The surface covered by this antibody Fv consists of a loop rich in proline and serine, the strands on either side of it, and neighbouring helices that carry several arginines. It belongs to an HTH hxlR-type domain-containing protein from the Terrabacteria group. All structures and binding outcomes described here are computational predictions, not measurements.

The target sequence is: MPYQDGKFGCPVDVGLSMISGKWKPRIIYELLQQTRRFGELHRLIPEVSRHVLTTQLRELEESDIVSRTVYPSSPPKVEYALTEFGKRIAPILEQMIELGEHYIAKQNQGERNE

The starting design is: VH: EVQLVQSGAEVKKPGSSVKVSCKASGGNFSKGTSSWVRQAPGQGLEWMGVINLSNGATNYAQKFQGRVTITADESTSTAYMELSSLRSEDTAVYYCARQYYDESEELKSYWGQGTLVTVSS VL: NFMLTQPHSVSESPGKTVTISCTRSSGSITSQLVQWYQQRPGSAPTTVIYEDDQRPSGVPDRFSGSIDSSSNSASLTISGLKTEDEADYYCQSYDDSPVISVFGGGTKLTVL

Predicted complex (target, then binder):
């Protein structure tokens, strides 16, 4: 869910609430690479249902992380891109990946030593 | 469900104009685009132009630039296509289409039944 | 300006698979989206594929779209052909602006 008024006490809770969920980090990662259409995003994340992908994109739009642009062609074209605010999530995602990789390595080392 | 009903067939003389209406029922008329496509007897589809229903902006195929005007009236949920300086080559079935992405990001496409315009001397 | 070239006609037997090609004359087929329309005699067109390979609700999964950048073409593939698939099929794409739409010349599919 996008951020809602005053339901937290620490700014880190705001950040987490804006990108939390199974799919939001993956969507943001794919939009870091380039502007994408809905069908393209779904092909890149085939595990997600169309309904869930739609919901996630709307929450990201409400949080000003993603922008949705409609080109009035016939039929219209709809594209998703990261906002300037959304692009600030890139280094956060990279650090989360590094932390996760480090933890996995520790788990494998710890299991072997135990 | 959206339905598009077009005005009836017309017979016109060369040099005159025709204005075809396309009334939408159901759905939100201010979303997406309304476009016009024609089909001469025995021929393929030919794109004429489009109006953005949210802001009224239009784009026309070069072939029709200067002769076609596409408009929309939100209060009556009706789009219009007017073609001027008619020639016999303009004899065709004229289709309107309404297209938009719904809340599930699926493209919805609705087509009118077509309006035959015959241009004859 | 560009053109979309389709074969004039194709035919195939019920139960078989047919592929209809749509070749773009200038610019890249991958730079602009391709739609496919079905038109039965006396009827308005209907959309069977949008955005290269997406199916609207109600369109059977035996209809599929694809893009081949090496031949600069799009394809509509219909498997498990049924007699009700007999129709004219049009591809459509956009100019580089991309607000102007262009239709291919159309392909008459006959199911024998």

Residues are numbered sequentially along each chain, not by an antibody scheme. Binder residues are marked VH or VL, and unmarked residues belong to the target. Each candidate is made from, and compared with, the parent, meaning the best design up to that point.

The first candidate changes VL serine 101 to tyrosine, in CDR-L3, and is flagged for a possible loss of affinity. The serine forms a hydrogen bond with the backbone of Ser74 in the target loop. The tyrosine lies against Ser73 and Ser74 without that bond, while VL Tyr94 loses its contact with both serines and its hydrogen bond to the Pro75 backbone. A large ring probably crowds a site suited to a small hydroxyl group. The parent is kept.

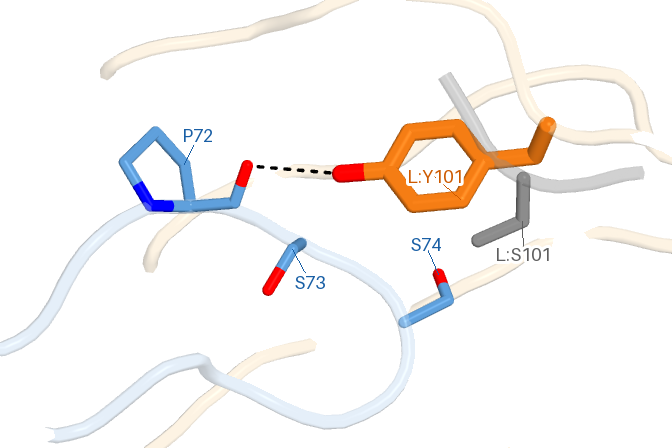
VL serine 101 to tyrosine beside Pro72, Ser73 and Ser74, with the old side chain in gray, the new one in orange and target residues in blue. Here and below, any dashes link polar atoms that lie close in one sampled model; the discussion ignores those that don't recur across predictions.

A binder combining VH glutamine 99 to leucine and VH aspartate 102 to tyrosine, in CDR-H3, with VL proline 98 to glutamine, in CDR-L3, is expected to bind less avidly than the parent. VH Leu99 still meets Pro75, VH Tyr102 gives up a marginal contact with Arg58, and VL Gln98 gains a hydrogen bond to Lys77. VH Thr33 trades its contact with Pro76 for a bond to the Ser73 backbone. These exchanges do not clearly explain the decline, and none of the mutations is retained.

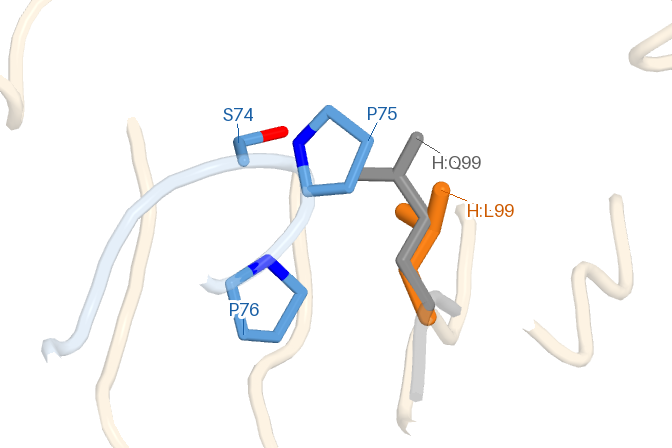
VH glutamine 99 to leucine, shown with Ser74, Pro75 and Pro76.

For VL tyrosine 94 to leucine, in CDR-L3, the computation gives tighter binding. The tyrosine spans Ser73 to Pro75 and bonds to the Pro75 backbone, whereas leucine touches only Ser73. However, VH Thr33 acquires a hydrogen bond to the Ser73 backbone, and VH Val50 moves from Ser74 to Pro72 and Ser73. The smaller side chain may let the loop settle better against VH. This candidate becomes the parent.

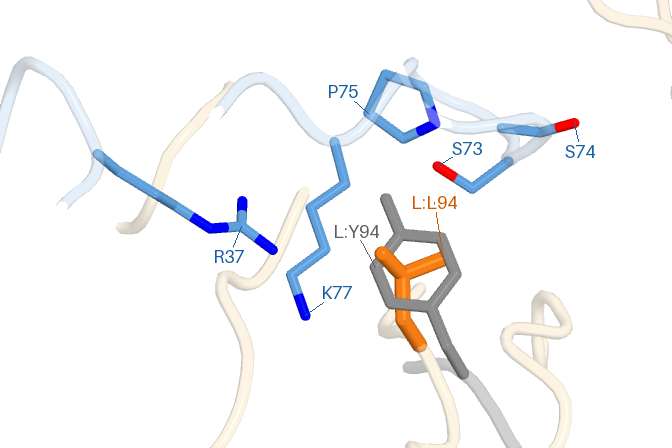
VL tyrosine 94 to leucine, shown with Arg37, Ser73, Ser74, Pro75 and Lys77.

Introducing VH glutamine 99 to tyrosine, VL leucine 33 to aspartate and VL proline 98 to glycine raises the predicted affinity. In CDR-L1, VL Asp33 replaces a nonpolar contact with Arg37 by a salt bridge, a natural match for this basic patch. VH Tyr99 reaches Pro76 as well as Pro75, and VL Gly98 brushes Ser73 and Lys77, where the proline has no stable contact. The gain cannot be assigned to any one mutation, and all three are carried forward.

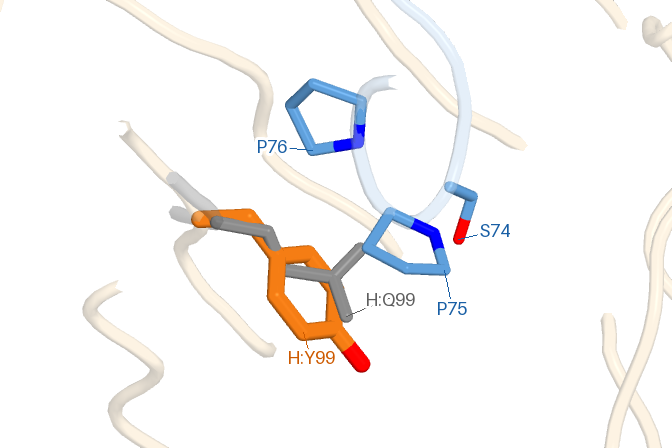
VH glutamine 99 to tyrosine, beside Ser74, Pro75 and Pro76.

Changing VH tyrosine 101 to glutamate, in CDR-H3, brings a possible drop in modelled affinity. The aromatic ring rests against Arg68, Pro76 and Val78, while glutamate offers only a salt bridge to Arg68. The hydrogen bond from VL Gln32 to Lys77 also disappears. Charge pairing apparently fails to compensate for uncovering a nonpolar surface, and the tyrosine stays.

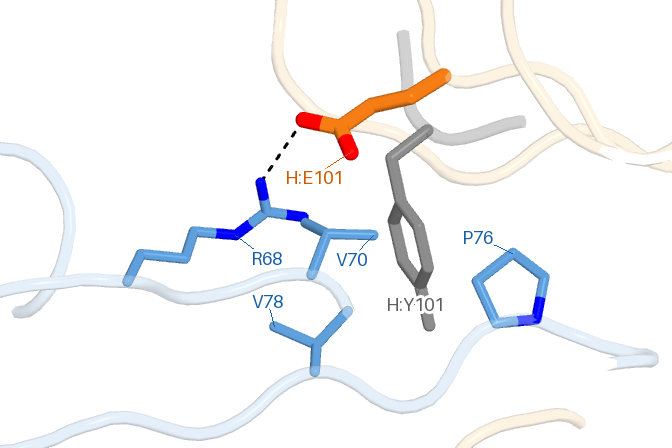
VH tyrosine 101 to glutamate, shown with Arg68, Val70, Pro76 and Val78.

With VH asparagine 52 to leucine, in CDR-H2, and the reversion of VH tyrosine 99 to glutamine, the binder is expected to hold the target more avidly than the parent does. The asparagine contacts only Pro72, but leucine extends across Val70, Tyr71 and Pro72. VH Gln99 keeps Pro75 and releases Pro76, which VH Thr33 now contacts. Fuller cover of a hydrophobic stretch is a plausible cause, although the mutations are not tested separately. Both enter the new parent.

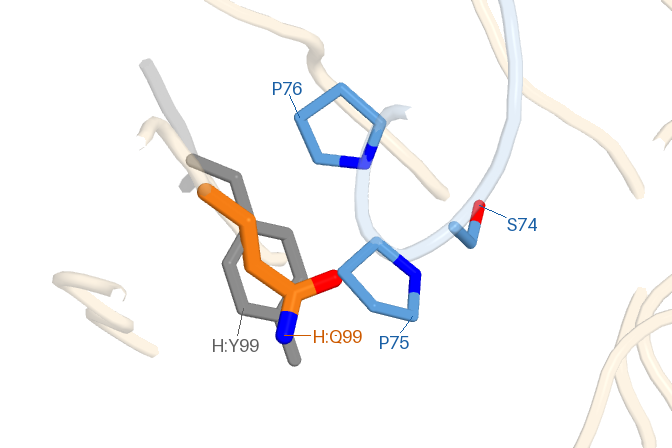
VH tyrosine 99 to glutamine, shown with Ser74, Pro75 and Pro76.

For VH leucine 107 to glycine, VL aspartate 33 to glutamate and VL serine 97 to phenylalanine together, computed binding is far weaker. Glycine removes the CDR-H3 side chain that supports Pro75, and in CDR-L3 VL Phe97 loses the backbone hydrogen bond that the serine makes to Lys77. VL Glu33 pairs with Arg43 as well as Arg37, but elsewhere VH Leu52 leaves Tyr71 and hydrogen bonds to Ser73 and Arg58 break. A cavity beside Pro75 and a more flexible CDR-H3 could contribute, though no mutation is isolated. The parent stands.

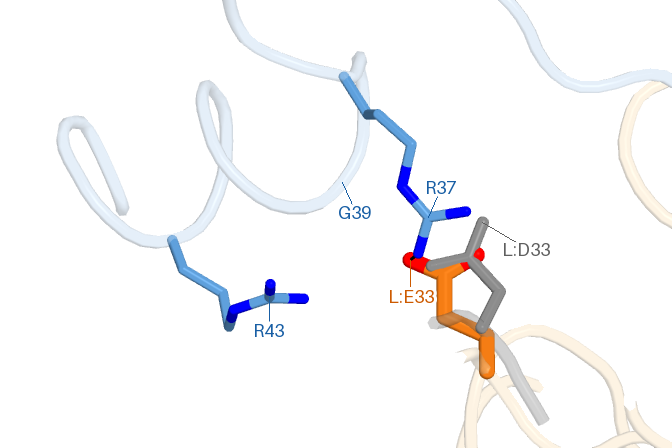
VL aspartate 33 to glutamate, shown with Arg37, Gly39 and Arg43.

Introducing VL glutamine 35 to isoleucine, in CDR-L1, leaves the predicted affinity about where it is. Either side chain lies against Pro75, which suggests that the amide is dispensable. The bond from the VL Ser97 backbone to Lys77 is lost at no evident cost. The mutation is not adopted.

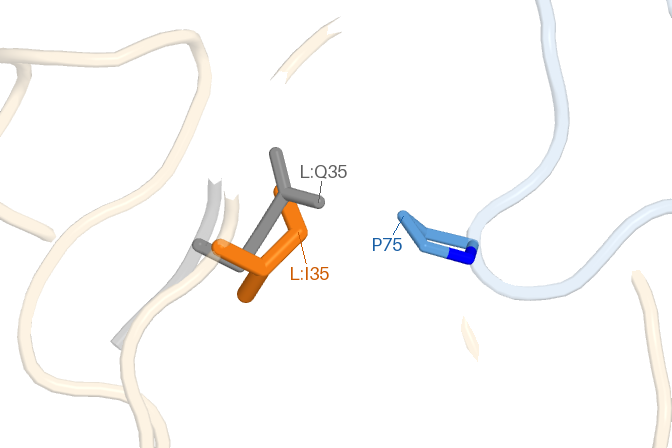
VL glutamine 35 to isoleucine, beside Pro75.

The combination of VH serine 104 to phenylalanine, VL aspartate 52 to asparagine and VL valine 99 to threonine is flagged as possibly neutral for affinity. VH position 104 only grazes Thr54, and VL position 99 only grazes Pro72 and Ser73, both before and after. In CDR-L2, VL Asn52 loses the salt bridge to Arg43, but VL Asp33 picks up that arginine, which may offset the loss. The parent is unchanged.

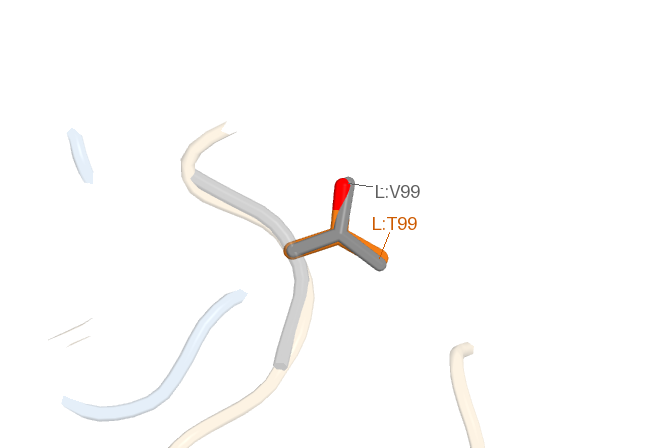
VL valine 99 to threonine, with no target residue near enough to be drawn.

The binder carrying VH alanine 57 to tryptophan, in CDR-H2, is predicted to bind about as avidly as the parent. Alanine sits against Pro72, whereas the much larger indole hardly reaches it. The extra bulk seems to find no useful surface, and alanine is retained.

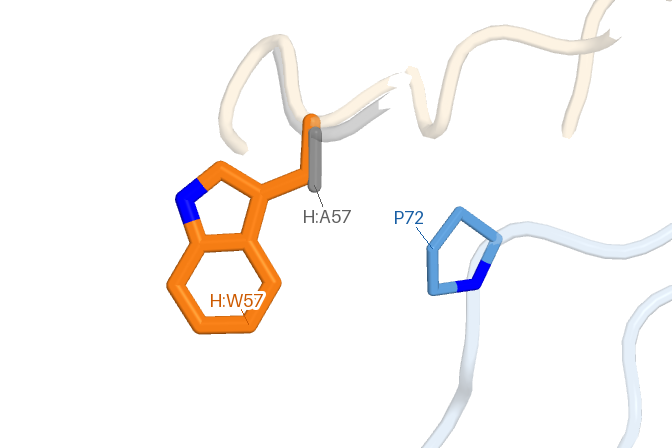
VH alanine 57 to tryptophan, beside Pro72.

For VH leucine 52 to methionine, computed binding is essentially unaltered. Methionine covers Val70, Tyr71 and Pro72 as leucine does, although VH Val50 loses Pro72 and VL Ser97 loses its bond to Lys77. A flexible hydrophobic chain of similar size appears to serve equally well, and the parent keeps leucine.

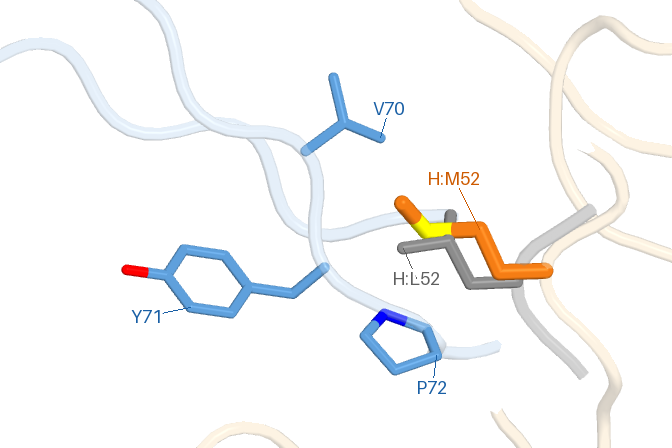
VH leucine 52 to methionine, shown with Val70, Tyr71 and Pro72.

Introducing VH leucine 52 to isoleucine with VL serine 101 to phenylalanine lowers the predicted affinity sharply. Isoleucine keeps Pro72 but loses Val70 and Tyr71, and phenylalanine touches Ser74 without bonding to its backbone. The binder shifts on the target, and the framework residue VH Trp47 parts from Ser74. The result echoes the earlier tyrosine at VL position 101, suggesting crowding again, but the branching of isoleucine close to the backbone may also matter. Neither mutation is kept.

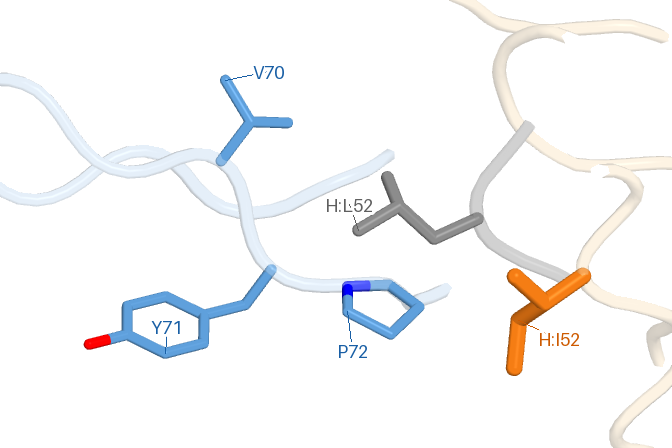
VH leucine 52 to isoleucine, shown with Val70, Tyr71 and Pro72.

Together, VH aspartate 102 to glycine, VL serine 31 to methionine and VL serine 97 to glutamate register as possibly having no effect on modelled affinity. VL position 31, in CDR-L1, bonds to Arg37 through its backbone with either side chain. VH Gly102 loses a faint contact with Arg58, and VL Glu97 merely skims Lys77 in place of a hydrogen bond. Elsewhere, bonds gained to Arg37, His51 and Pro76 may balance those lost to Arg50 and Arg58. The parent remains.

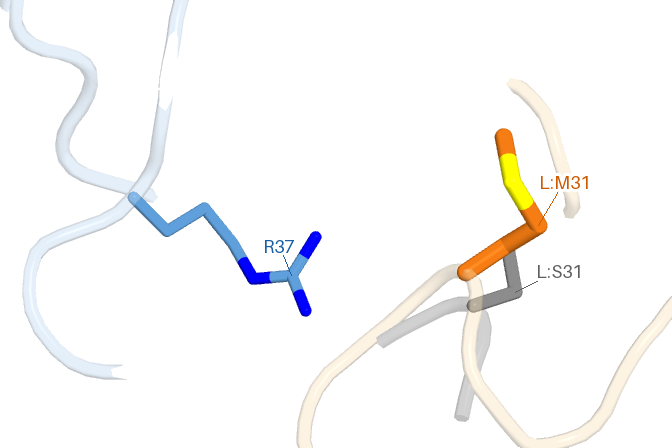
VL serine 31 to methionine, beside Arg37.

With VH threonine 33 to isoleucine, in CDR-H1, and VH leucine 52 to tyrosine, the binder is expected to bind less avidly than the parent. Isoleucine preserves the Pro76 contact but cannot make threonine's hydrogen bond to the Ser73 backbone. Tyrosine meets Val70 and Pro72 but misses Tyr71, and VH Ser35 loses its bond to Ser74. Either larger side chain might disturb the seating of the loop, and the candidate is set aside.

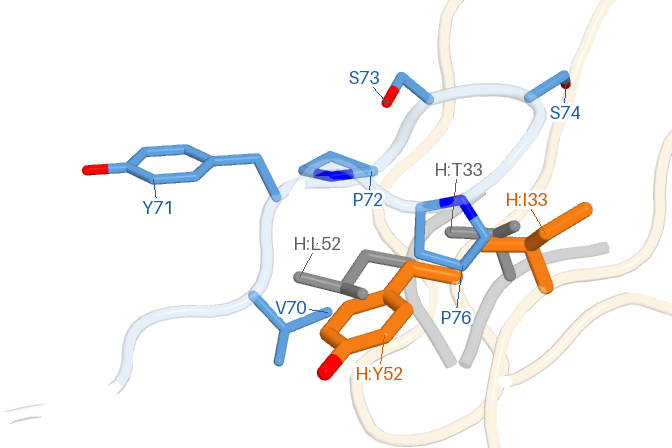
VH threonine 33 to isoleucine and VH leucine 52 to tyrosine, shown with Val70 through Ser74 and Pro76.

For VH threonine 33 to valine alone, the computation shows little change in binding. Valine has nearly the shape of threonine and holds Pro76 while giving up the bond to Ser73. Fit therefore seems to matter more here than the hydroxyl, and loss of that bond is unlikely to explain the preceding result by itself. Threonine stays.

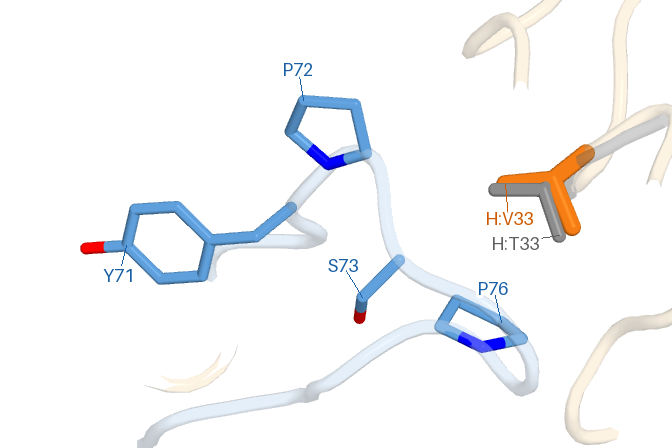
VH threonine 33 to valine, shown with Tyr71, Pro72, Ser73 and Pro76.

Introducing VH alanine 57 to isoleucine roughly preserves the predicted affinity. Both residues contact Pro72, and the larger one reaches nothing further, so added hydrophobic bulk appears to bring no benefit. The mutation is not carried forward.

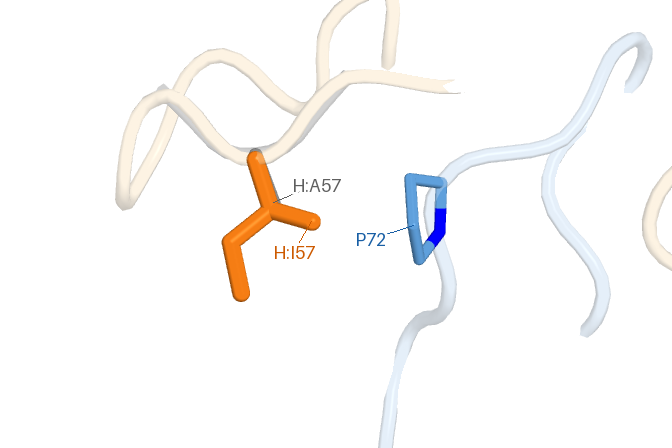
VH alanine 57 to isoleucine, beside Pro72.

Pairing VH alanine 57 to glutamine with VL glutamine 35 to valine is flagged as possibly making no difference to affinity. The new residues keep the contacts with Pro72 and Pro75, respectively, while the bond from VL Ser97 to Lys77 again lapses. Both positions seem to accept polar and nonpolar side chains, and the parent is retained.

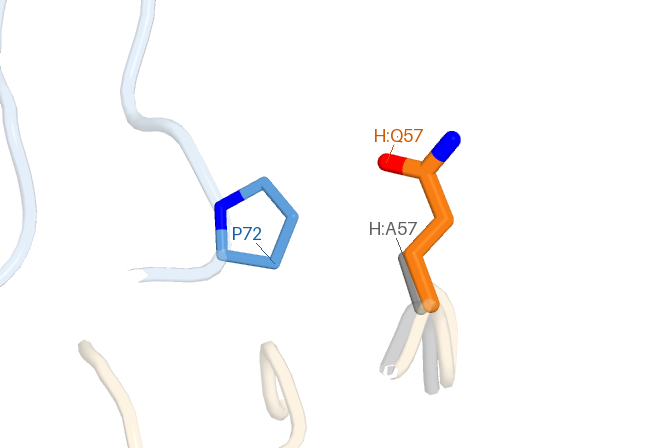
VH alanine 57 to glutamine, beside Pro72.

The best design overall is the candidate that introduces VH Leu52 and restores VH Gln99. It differs from the start by VH asparagine 52 to leucine, VL leucine 33 to aspartate, VL tyrosine 94 to leucine and VL proline 98 to glycine. It is predicted to bind far better than the starting design, and its interface is modelled with confidence.

Its sequence is: VH: EVQLVQSGAEVKKPGSSVKVSCKASGGNFSKGTSSWVRQAPGQGLEWMGVILLSNGATNYAQKFQGRVTITADESTSTAYMELSSLRSEDTAVYYCARQYYDESEELKSYWGQGTLVTVSS VL: NFMLTQPHSVSESPGKTVTISCTRSSGSITSQDVQWYQQRPGSAPTTVIYEDDQRPSGVPDRFSGSIDSSSNSASLTISGLKTEDEADYYCQSLDDSGVISVFGGGTKLTVL

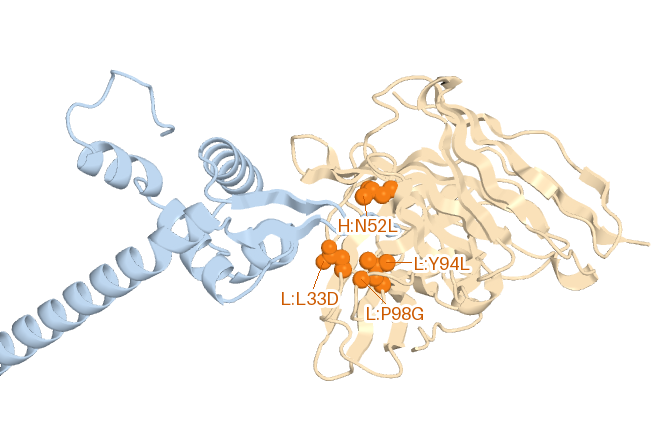
The whole final complex, with the target in pale blue, the binder in pale orange and the side chains that differ from the start as orange spheres.

Against this target, the predictions favor a close fit around the loop from Tyr71 to Lys77. Ser74 is held by hydrogen bonds from VH Ser35, VH Trp47, VL Gln92 and VL Ser101, and leucine is preferred to tyrosine at nearby VL position 94. The nonpolar parts of the loop and strands call for leucine or methionine at VH position 52, a compact threonine or valine at VH position 33, the ring of VH Tyr101 over Pro76 and Val78, and probably the bulk of VH Leu107 against Pro75. Acidic side chains meet the surrounding arginines: VL Asp33 at Arg37, VL Asp52 at Arg43, VL Glu51 at Arg50, and VH Glu105 at Arg58 and Arg68, although their individual contributions are not established. VH position 57 and VL position 35 tolerate the substitutions tried without benefit. The predictions argue against an aromatic ring at VL position 101 and against trading the nonpolar contacts of VH Tyr101 for a salt bridge. On the less direct evidence of combined mutations, they also advise caution with glycine at VH position 107 and with isoleucine or tyrosine at VH position 52.